Side-chain changes in a minibinder against a Kribbella anti-sigma factor antagonist

The surface that the binder covered on the anti-sigma factor antagonist from Kribbella was a largely helical patch, with nonpolar side chains lying among serines, threonines and a few charged residues. The binder was a helical miniprotein of 91 residues. All structures and binding effects described here were computed, and none has been tested by experiment.

Target sequence: MSDELLSLDVQDRGPDLVVTVSGELDFGTTSTFLDATRPLAKSGRPVILDLTGLAFCDSSGLGAFVRLHKQLESTGGRLTLAGPRAQLRSTLELTMLHRILHVRDDLPAPGDA

Starting binder, the initial lead: SRFMEEHGLTEEDLDEYIEGVLEALRALDIVLYNLARARARGDREAERRAIEDARRVKREILRGFRARFGKYPELLEVAEKIFRAMDEAAQ

The predicted pose of the binder on its target:
């Protein structure tokens, strides 16, 4: 919504779609995130979230990742969370969600997702 | 998933686990927000209410986790760890 709060950039790499997520994903910005990513889930292609620029993510943001994950599974795609920063990585590990969601340290090469 | 296989979970169990975790994290977010706001305003009544609400919500969520995941100690421990952070903030 605001350039100061959440920024999304979608890149179609052919074999997959990359969403670069920057700023903060929380109660106030989650609808913007879901509006941008829901259509991508329908493509049936893998979707990768580049989270290296995501400074903050609360429970609403995690809920959005789970929701997108389920949408992609239903269409034969796959969600990958790439490069979560320390706060988000710690929460994913604490909750064991990192063992349910597909989490990677680095953005995979095109076609490897 | 490997997680499901390692813990002997059905897909329904996994969905319930994920929803329970998100519920617990949401409760923590709300408590932290309410406490920070009450403390910034010096509103002792609001602070007391936020702490009381946090304890009530914690008991309700933990009871649900124990009922659903009591035979999966690792999963039950996740809820307890989340609420440890809530307890610390309430002090």
């Amino acid at each position: 919504m605001s350039d100061e709060l959440l920024s999304l950039d979608v890149q179609d790499r052919g074999p997959d779609l990359v969403v670069t997520v920057s700023g903060e994903l929380d109660f106030g910005t989650t609808s913007t995130f879901l509006d941008a990513t829901r259509p991508l889930a329908k493509s049936g292609r893998p979707v990768i979230l580049d989270l290296t620029g995501l400074a903050f993510c609360d429970s609403s943001g995690l809920g959005a990742f789970v929701r997108l994950h389920k949408q992609l599974e239903s269409t034969g795609g796959r969600l990958t969370l790439a490069g979560p920063r320390a706060q988000l990585r710690s929460t994913l590990e604490l909750t064991m969600l990192h063992r349910i969601l597909h989490v990677r340290d680095d953005l995979p090469a095109p076609g490897d997702a | 998933s490997r997680f499901m296989e390692e813990h002997g979970l059905t897909e329904e169990d996994l969905d319930e686990y994920i929803e329970g975790v998100l519920e617990a994290l949401r409760a923590l977010d709300i408590v932290l927000y309410n406490l920070a706001r009450a403390r910034a305003r010096g509103d002792r009544e609001a602070e007391r209410r936020a702490i009381e609400d946090a304890r009530r919500v914690k008991r309700e969520i933990l009871r649900g986790f124990r009922a659903r995941f009591g035979k999966y100690p690792e999963l039950l421990e996740v809820a307890e760890k989340i609420f440890r952070a809530m307890d610390e903030a309430a002090q």

The first candidate, p.Ile18Lys, replaced a residue in binder helix 2 that rested against target Val66, Leu97 and Ile100. With this change, affinity was predicted to decrease. The lysine kept target Val66 and Ile100 but lost Leu97, and binder Glu74 lost its salt bridge to target Arg99. A charge probably suited this nonpolar patch poorly.

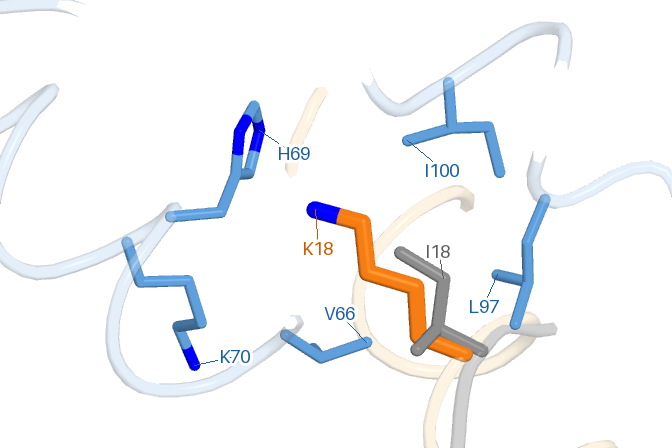
The p.Ile18Lys change, old side chain gray and new orange, with target Val66, His69, Lys70, Leu97 and Ile100 in blue. Dashes in these pictures mark polar contacts in a single prediction; the text counts only contacts that most of the models share.

In p.Phe3Val+p.Leu25Arg, the helix 1 phenylalanine had covered target Met96, Arg99 and Ile100, and the helix 2 leucine had met target Thr95. Predicted affinity declined sharply. Valine no longer reached target Met96, while arginine lay against target Ser59 and Thr91 instead of Thr95. Either loss of packing could have been responsible.

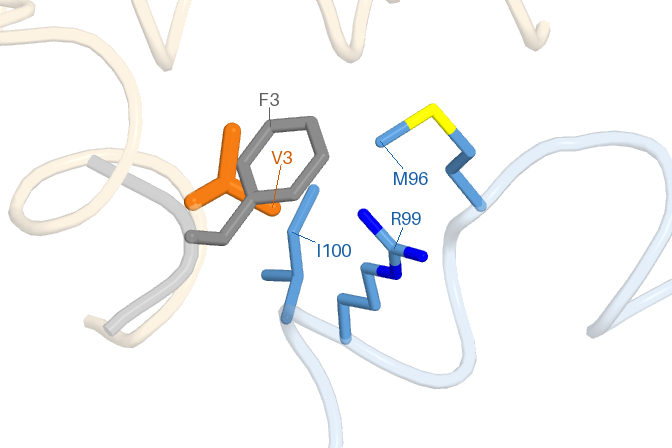
The p.Phe3Val change beside target Met96, Arg99 and Ile100.

Candidate p.Glu74Asp+p.Lys81Arg altered helix 4, where the glutamate touched target Met96 and paired with Arg99, and the lysine leaned on target Leu94. It roughly tied with the current lead on modelled affinity and was set aside. Aspartate lost the salt bridge and only grazed target Met96, whereas arginine added a hydrogen bond to the backbone of target Leu94. The effects may have cancelled, or both been small.

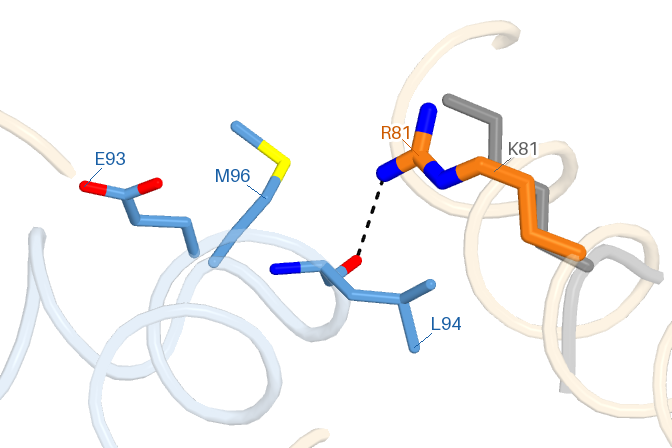
The p.Lys81Arg change beside target Glu93, Leu94 and Met96.

The change p.Leu28Val shortened a helix 2 residue that had no lasting contact with the target. Affinity was expected to increase, and this candidate became the current lead. Valine also stayed off the target, although binder Ile82 now met target Thr95. The helices may have settled differently, but the contacts gave no direct explanation.

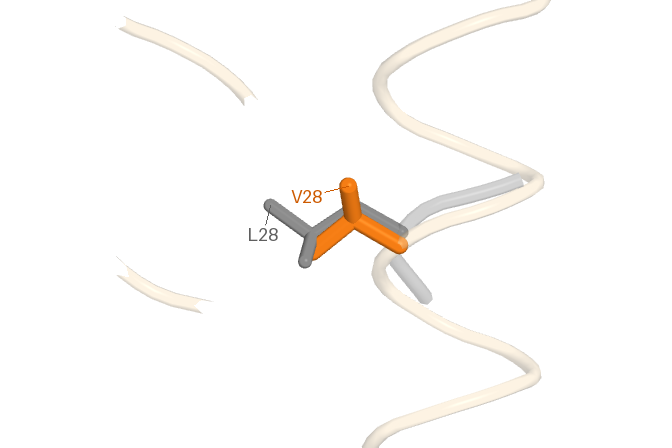
The p.Leu28Val change, with no target residue near enough to draw.

Next, p.Ile82Tyr replaced that helix 4 isoleucine beside target Thr95. Computed affinity fell steeply. Tyrosine lay against target Leu94 instead, and binder Lys81 lost its own contact there, suggesting that the ring was too bulky for the site.

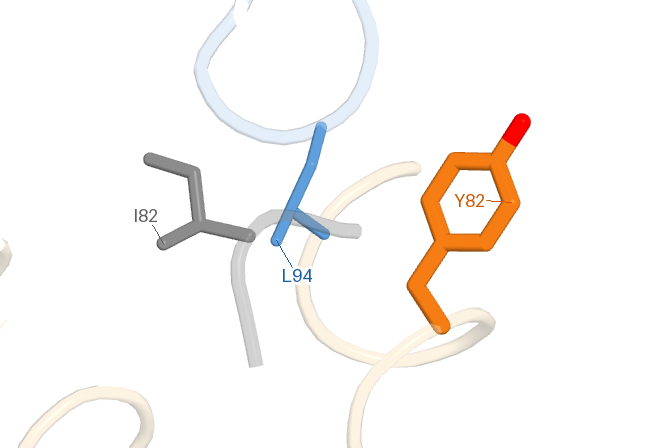
The p.Ile82Tyr change beside target Leu94, with the old binder laid onto the new pose.

Candidate p.Glu11Phe+p.Arg84Ala changed residues in helices 2 and 4, neither in steady contact with the target. Against the current lead, it drew about level on predicted affinity and was not kept. Binder Ile82 gained contact with target Leu94, but neither new side chain joined the interface, which probably explained the tolerance.

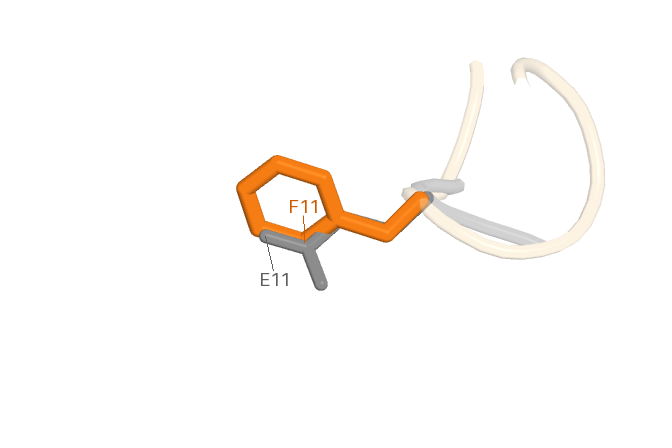
The p.Glu11Phe change, with no target residue in drawing range.

In p.Phe3Val+p.His7Trp, both in helix 1, the phenylalanine had packed against target Met96, Arg99 and Ile100, and the histidine had brushed the first two. Affinity was expected to stay about the same, and the current lead stood. Valine retained only target Arg99, and tryptophan made no lasting contact. Unless tryptophan somehow compensated, the phenyl ring was dispensable, pointing to p.Leu25Arg as the likelier cause of the earlier sharp decline.

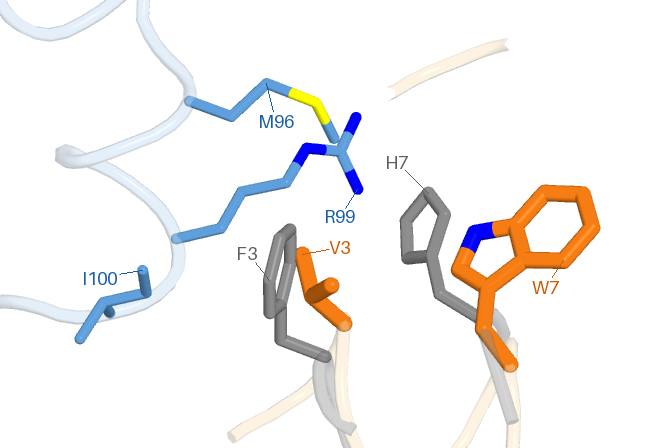
The p.Phe3Val+p.His7Trp changes beside target Met96, Arg99 and Ile100.

Candidate p.Leu22Asn+p.Leu75Tyr replaced a helix 2 leucine seated on target Leu62 and Gly63 and a helix 4 leucine that skimmed target Met96. Modelled affinity declined greatly. Asparagine only grazed target Ser59 and Gly63, and tyrosine found no steady partner. Binder Ile18 also lost target Ile100, and binder Asp29 lost its hydrogen bond to the backbone of target Ser59. A glycine leaves room for an opposing nonpolar side chain, so losing that fit was a plausible cause, though neither change was tried alone.

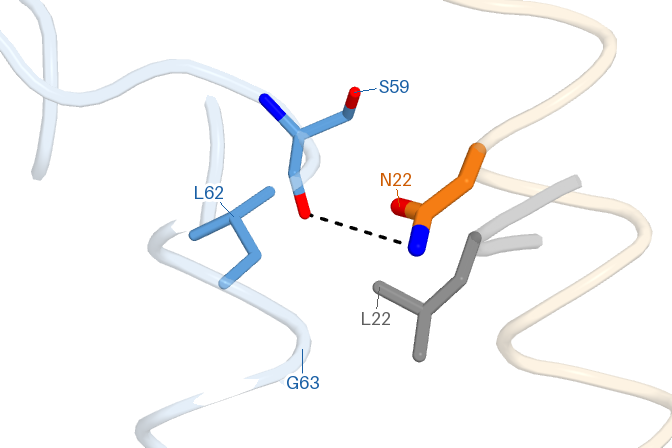
The p.Leu22Asn change beside target Ser59, Leu62 and Gly63.

The change p.Ile18Asn replaced the isoleucine that, in the current lead, touched target Val66 and Ile100. It lost heavily on predicted affinity. Asparagine reached only target Val66. Together with the lysine result, this suggested that the site needed a hydrophobic side chain, and that even uncharged polarity was costly.

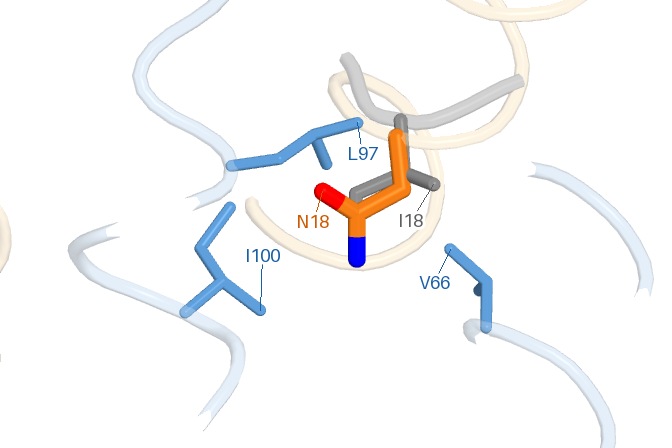
The p.Ile18Asn change beside target Val66, Leu97 and Ile100.

In p.Glu74Asp+p.Leu75Glu, both old residues had met target Met96, the leucine only faintly. With these changes, affinity was predicted to drop. Aspartate scarcely reached that methionine, the new glutamate made no steady contact, and binder Val78 lost its hold on it too. The changes may have stripped the methionine of nonpolar cover, but their shares could not be separated.

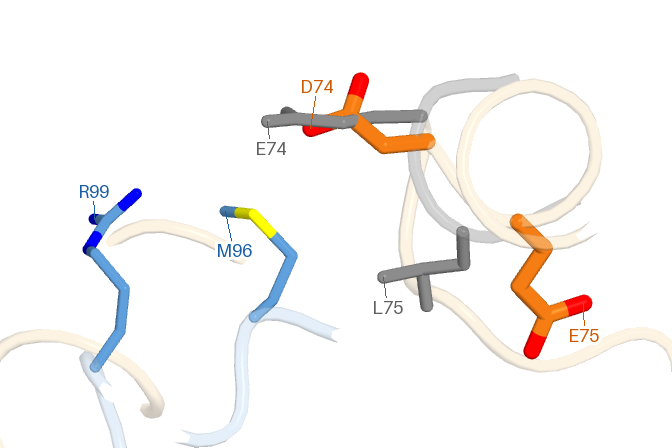
The p.Glu74Asp+p.Leu75Glu changes beside target Met96 and Arg99.

Candidate p.Arg68Lys altered a helix 3 residue outside the interface. Computed affinity held about steady, and the change was dropped. Lysine preserved the charge and likewise stayed off the target, so presumably little was disturbed.

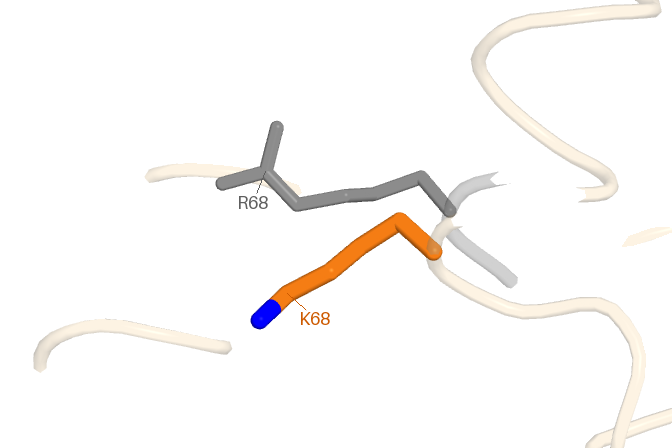
The p.Arg68Lys change, with no target residue close enough to show.

The change p.Asp29Glu lengthened a helix 2 residue that hydrogen bonded to the side chain and backbone of target Ser59, near the like charge of target Asp58. It won on predicted affinity and became the current lead. Glutamate kept those bonds and also packed against the serine. The like charge remained close, so the benefit probably came from the reach and packing of the extra methylene group.

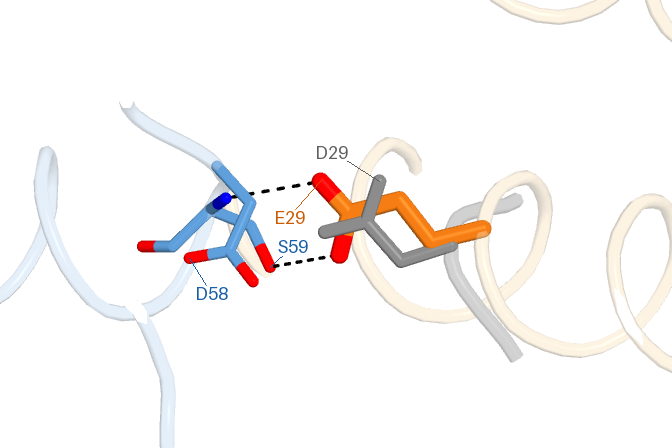
The p.Asp29Glu change beside target Asp58 and Ser59.

In p.Glu23Arg+p.Lys81Arg, the helix 2 glutamate had no steady partner on the target, while the lysine touched target Leu94. Affinity was expected to stay put, and neither change was retained. Binder Arg23 remained uninvolved, binder Arg81 again bonded to the backbone of target Leu94, and binder Leu25 gained target Thr91. In neither pairing had that added hydrogen bond brought an evident advantage.

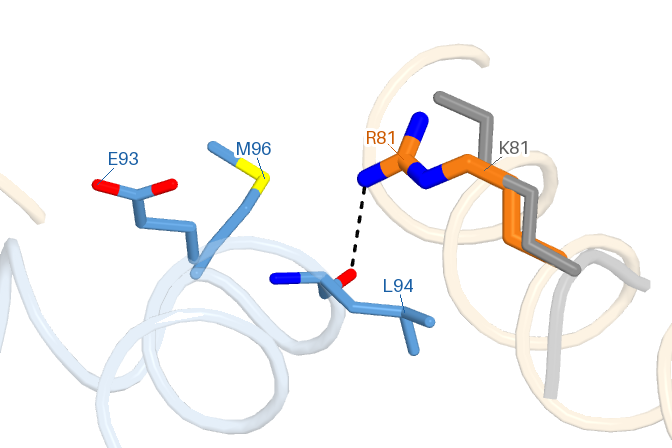
The p.Lys81Arg change near target Glu93, Leu94 and Met96.

Candidate p.Glu6Arg reversed the charge of a helix 1 residue that formed a salt bridge with target Arg99. Modelled affinity was essentially unchanged, and the current lead remained. Two positive charges now lay close together, while binder Glu29 gained contact with target Asp58. The bridge apparently contributed little, as is common for ion pairs open to water.

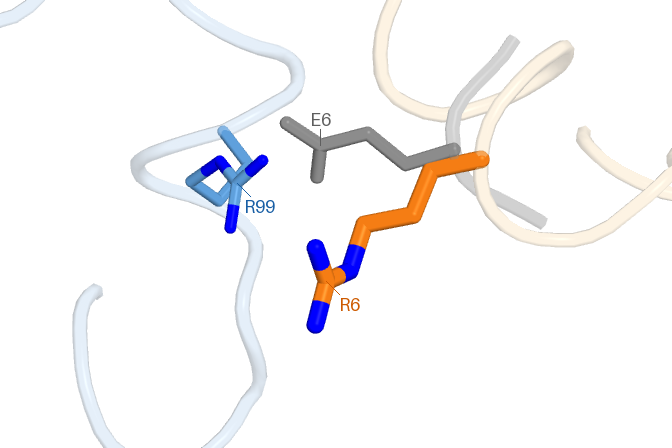
The p.Glu6Arg change beside target Arg99.

In p.Arg26Asp+p.Ala50Ile, the helix 2 arginine had brushed target Ser59, and the helix 3 alanine lay off the interface. The candidate roughly matched the current lead on predicted affinity and was set aside. Aspartate touched the serine just as lightly and isoleucine made no lasting contact, so both sites seemed peripheral.

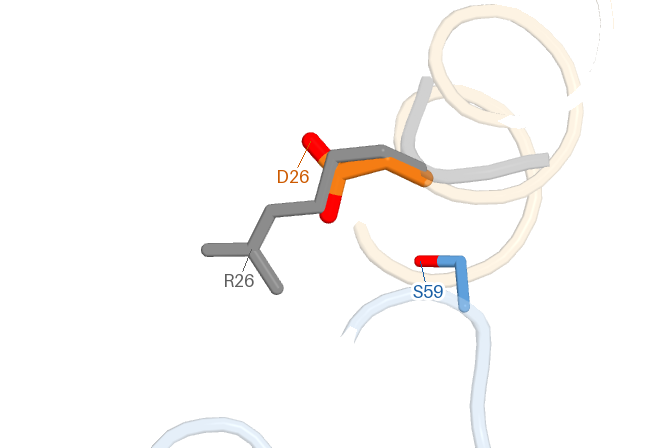
The p.Arg26Asp change beside target Ser59.

The change p.Val21Asn replaced a helix 2 valine resting on target Thr95. Affinity was predicted to decrease. Asparagine kept that contact and added a hydrogen bond to the threonine's backbone, but binder Tyr17 lost its own bond there. Despite some new packing elsewhere, binder Phe3 and Tyr17 both left target Ile100. The new bond seemed to come at the expense of a better arrangement.

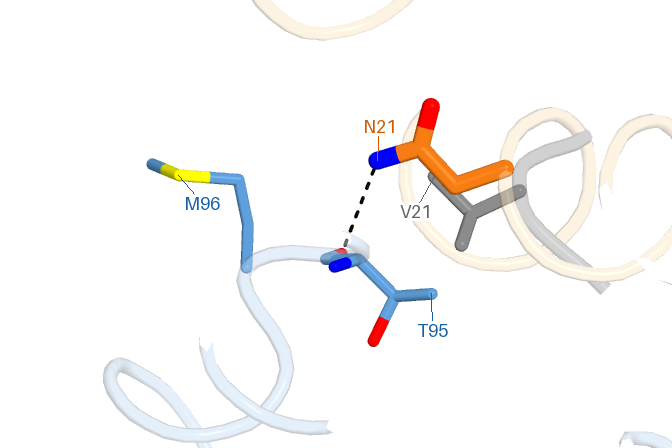
The p.Val21Asn change beside target Thr95 and Met96.

Candidate p.Glu6Gln+p.Tyr72Gln replaced the glutamate paired with target Arg99 and a loop tyrosine with no steady target contact. Computed affinity improved, and both changes were carried forward. Binder Gln6 hydrogen bonded to target Arg99 in place of the salt bridge, while binder Gln72 stayed off the interface. This again suggested that the negative charge was unnecessary, but the contacts did not show which change helped.

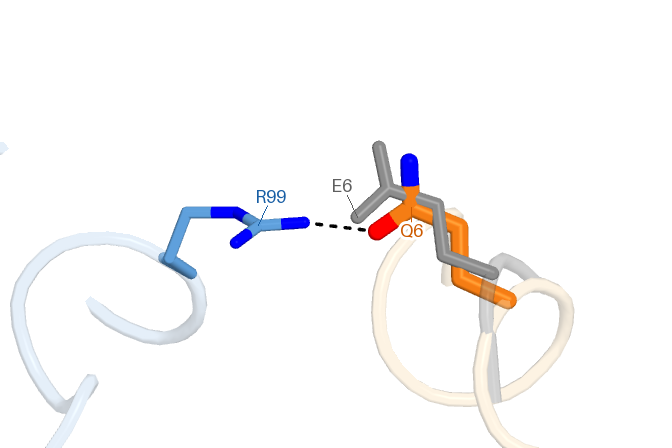
The p.Glu6Gln change beside target Arg99.

The best design overall carried p.Glu6Gln+p.Leu28Val+p.Asp29Glu+p.Tyr72Gln. Its predicted binding was far better than that of the starting binder, and its interface was modelled with confidence.

Final binder: SRFMEQHGLTEEDLDEYIEGVLEALRAVEIVLYNLARARARGDREAERRAIEDARRVKREILRGFRARFGKQPELLEVAEKIFRAMDEAAQ

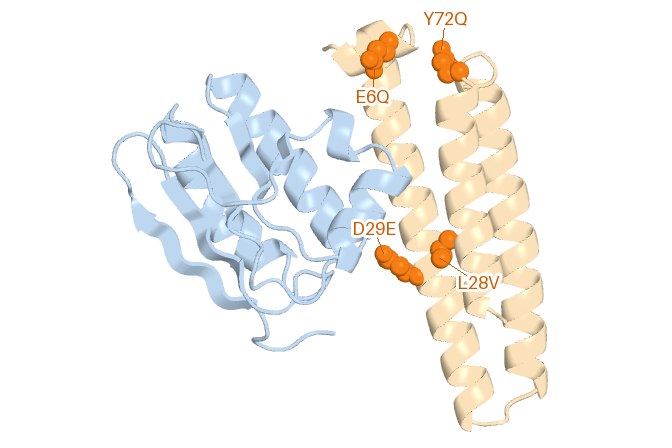
The final complex, target pale blue and binder pale orange, with side chains that differ from the start as orange spheres.

The predictions favored a nonpolar stripe along binder helix 2: Ile18 against target Val66, Leu97 and Ile100, and Val21 against target Thr95. Paired changes suggested the same need for binder Leu22, over target Leu62 and Gly63, and for binder Leu25, on target Thr95. Binder helix 4 supported this stripe through Val78, Lys81 and Ile82, which covered target Leu94 to Met96. Among polar contacts, glutamate was preferred to aspartate at binder position 29, facing target Ser59, and the best design kept binder Tyr17 bonded to the backbone of target Thr95. Valine was favored at binder position 28, as were glutamines at 6 and 72 taken together. The predictions argued against polar or charged residues in the stripe, even one that added a hydrogen bond, against a bulky ring at binder position 82, and against loosening the grip of helix 4 on target Met96.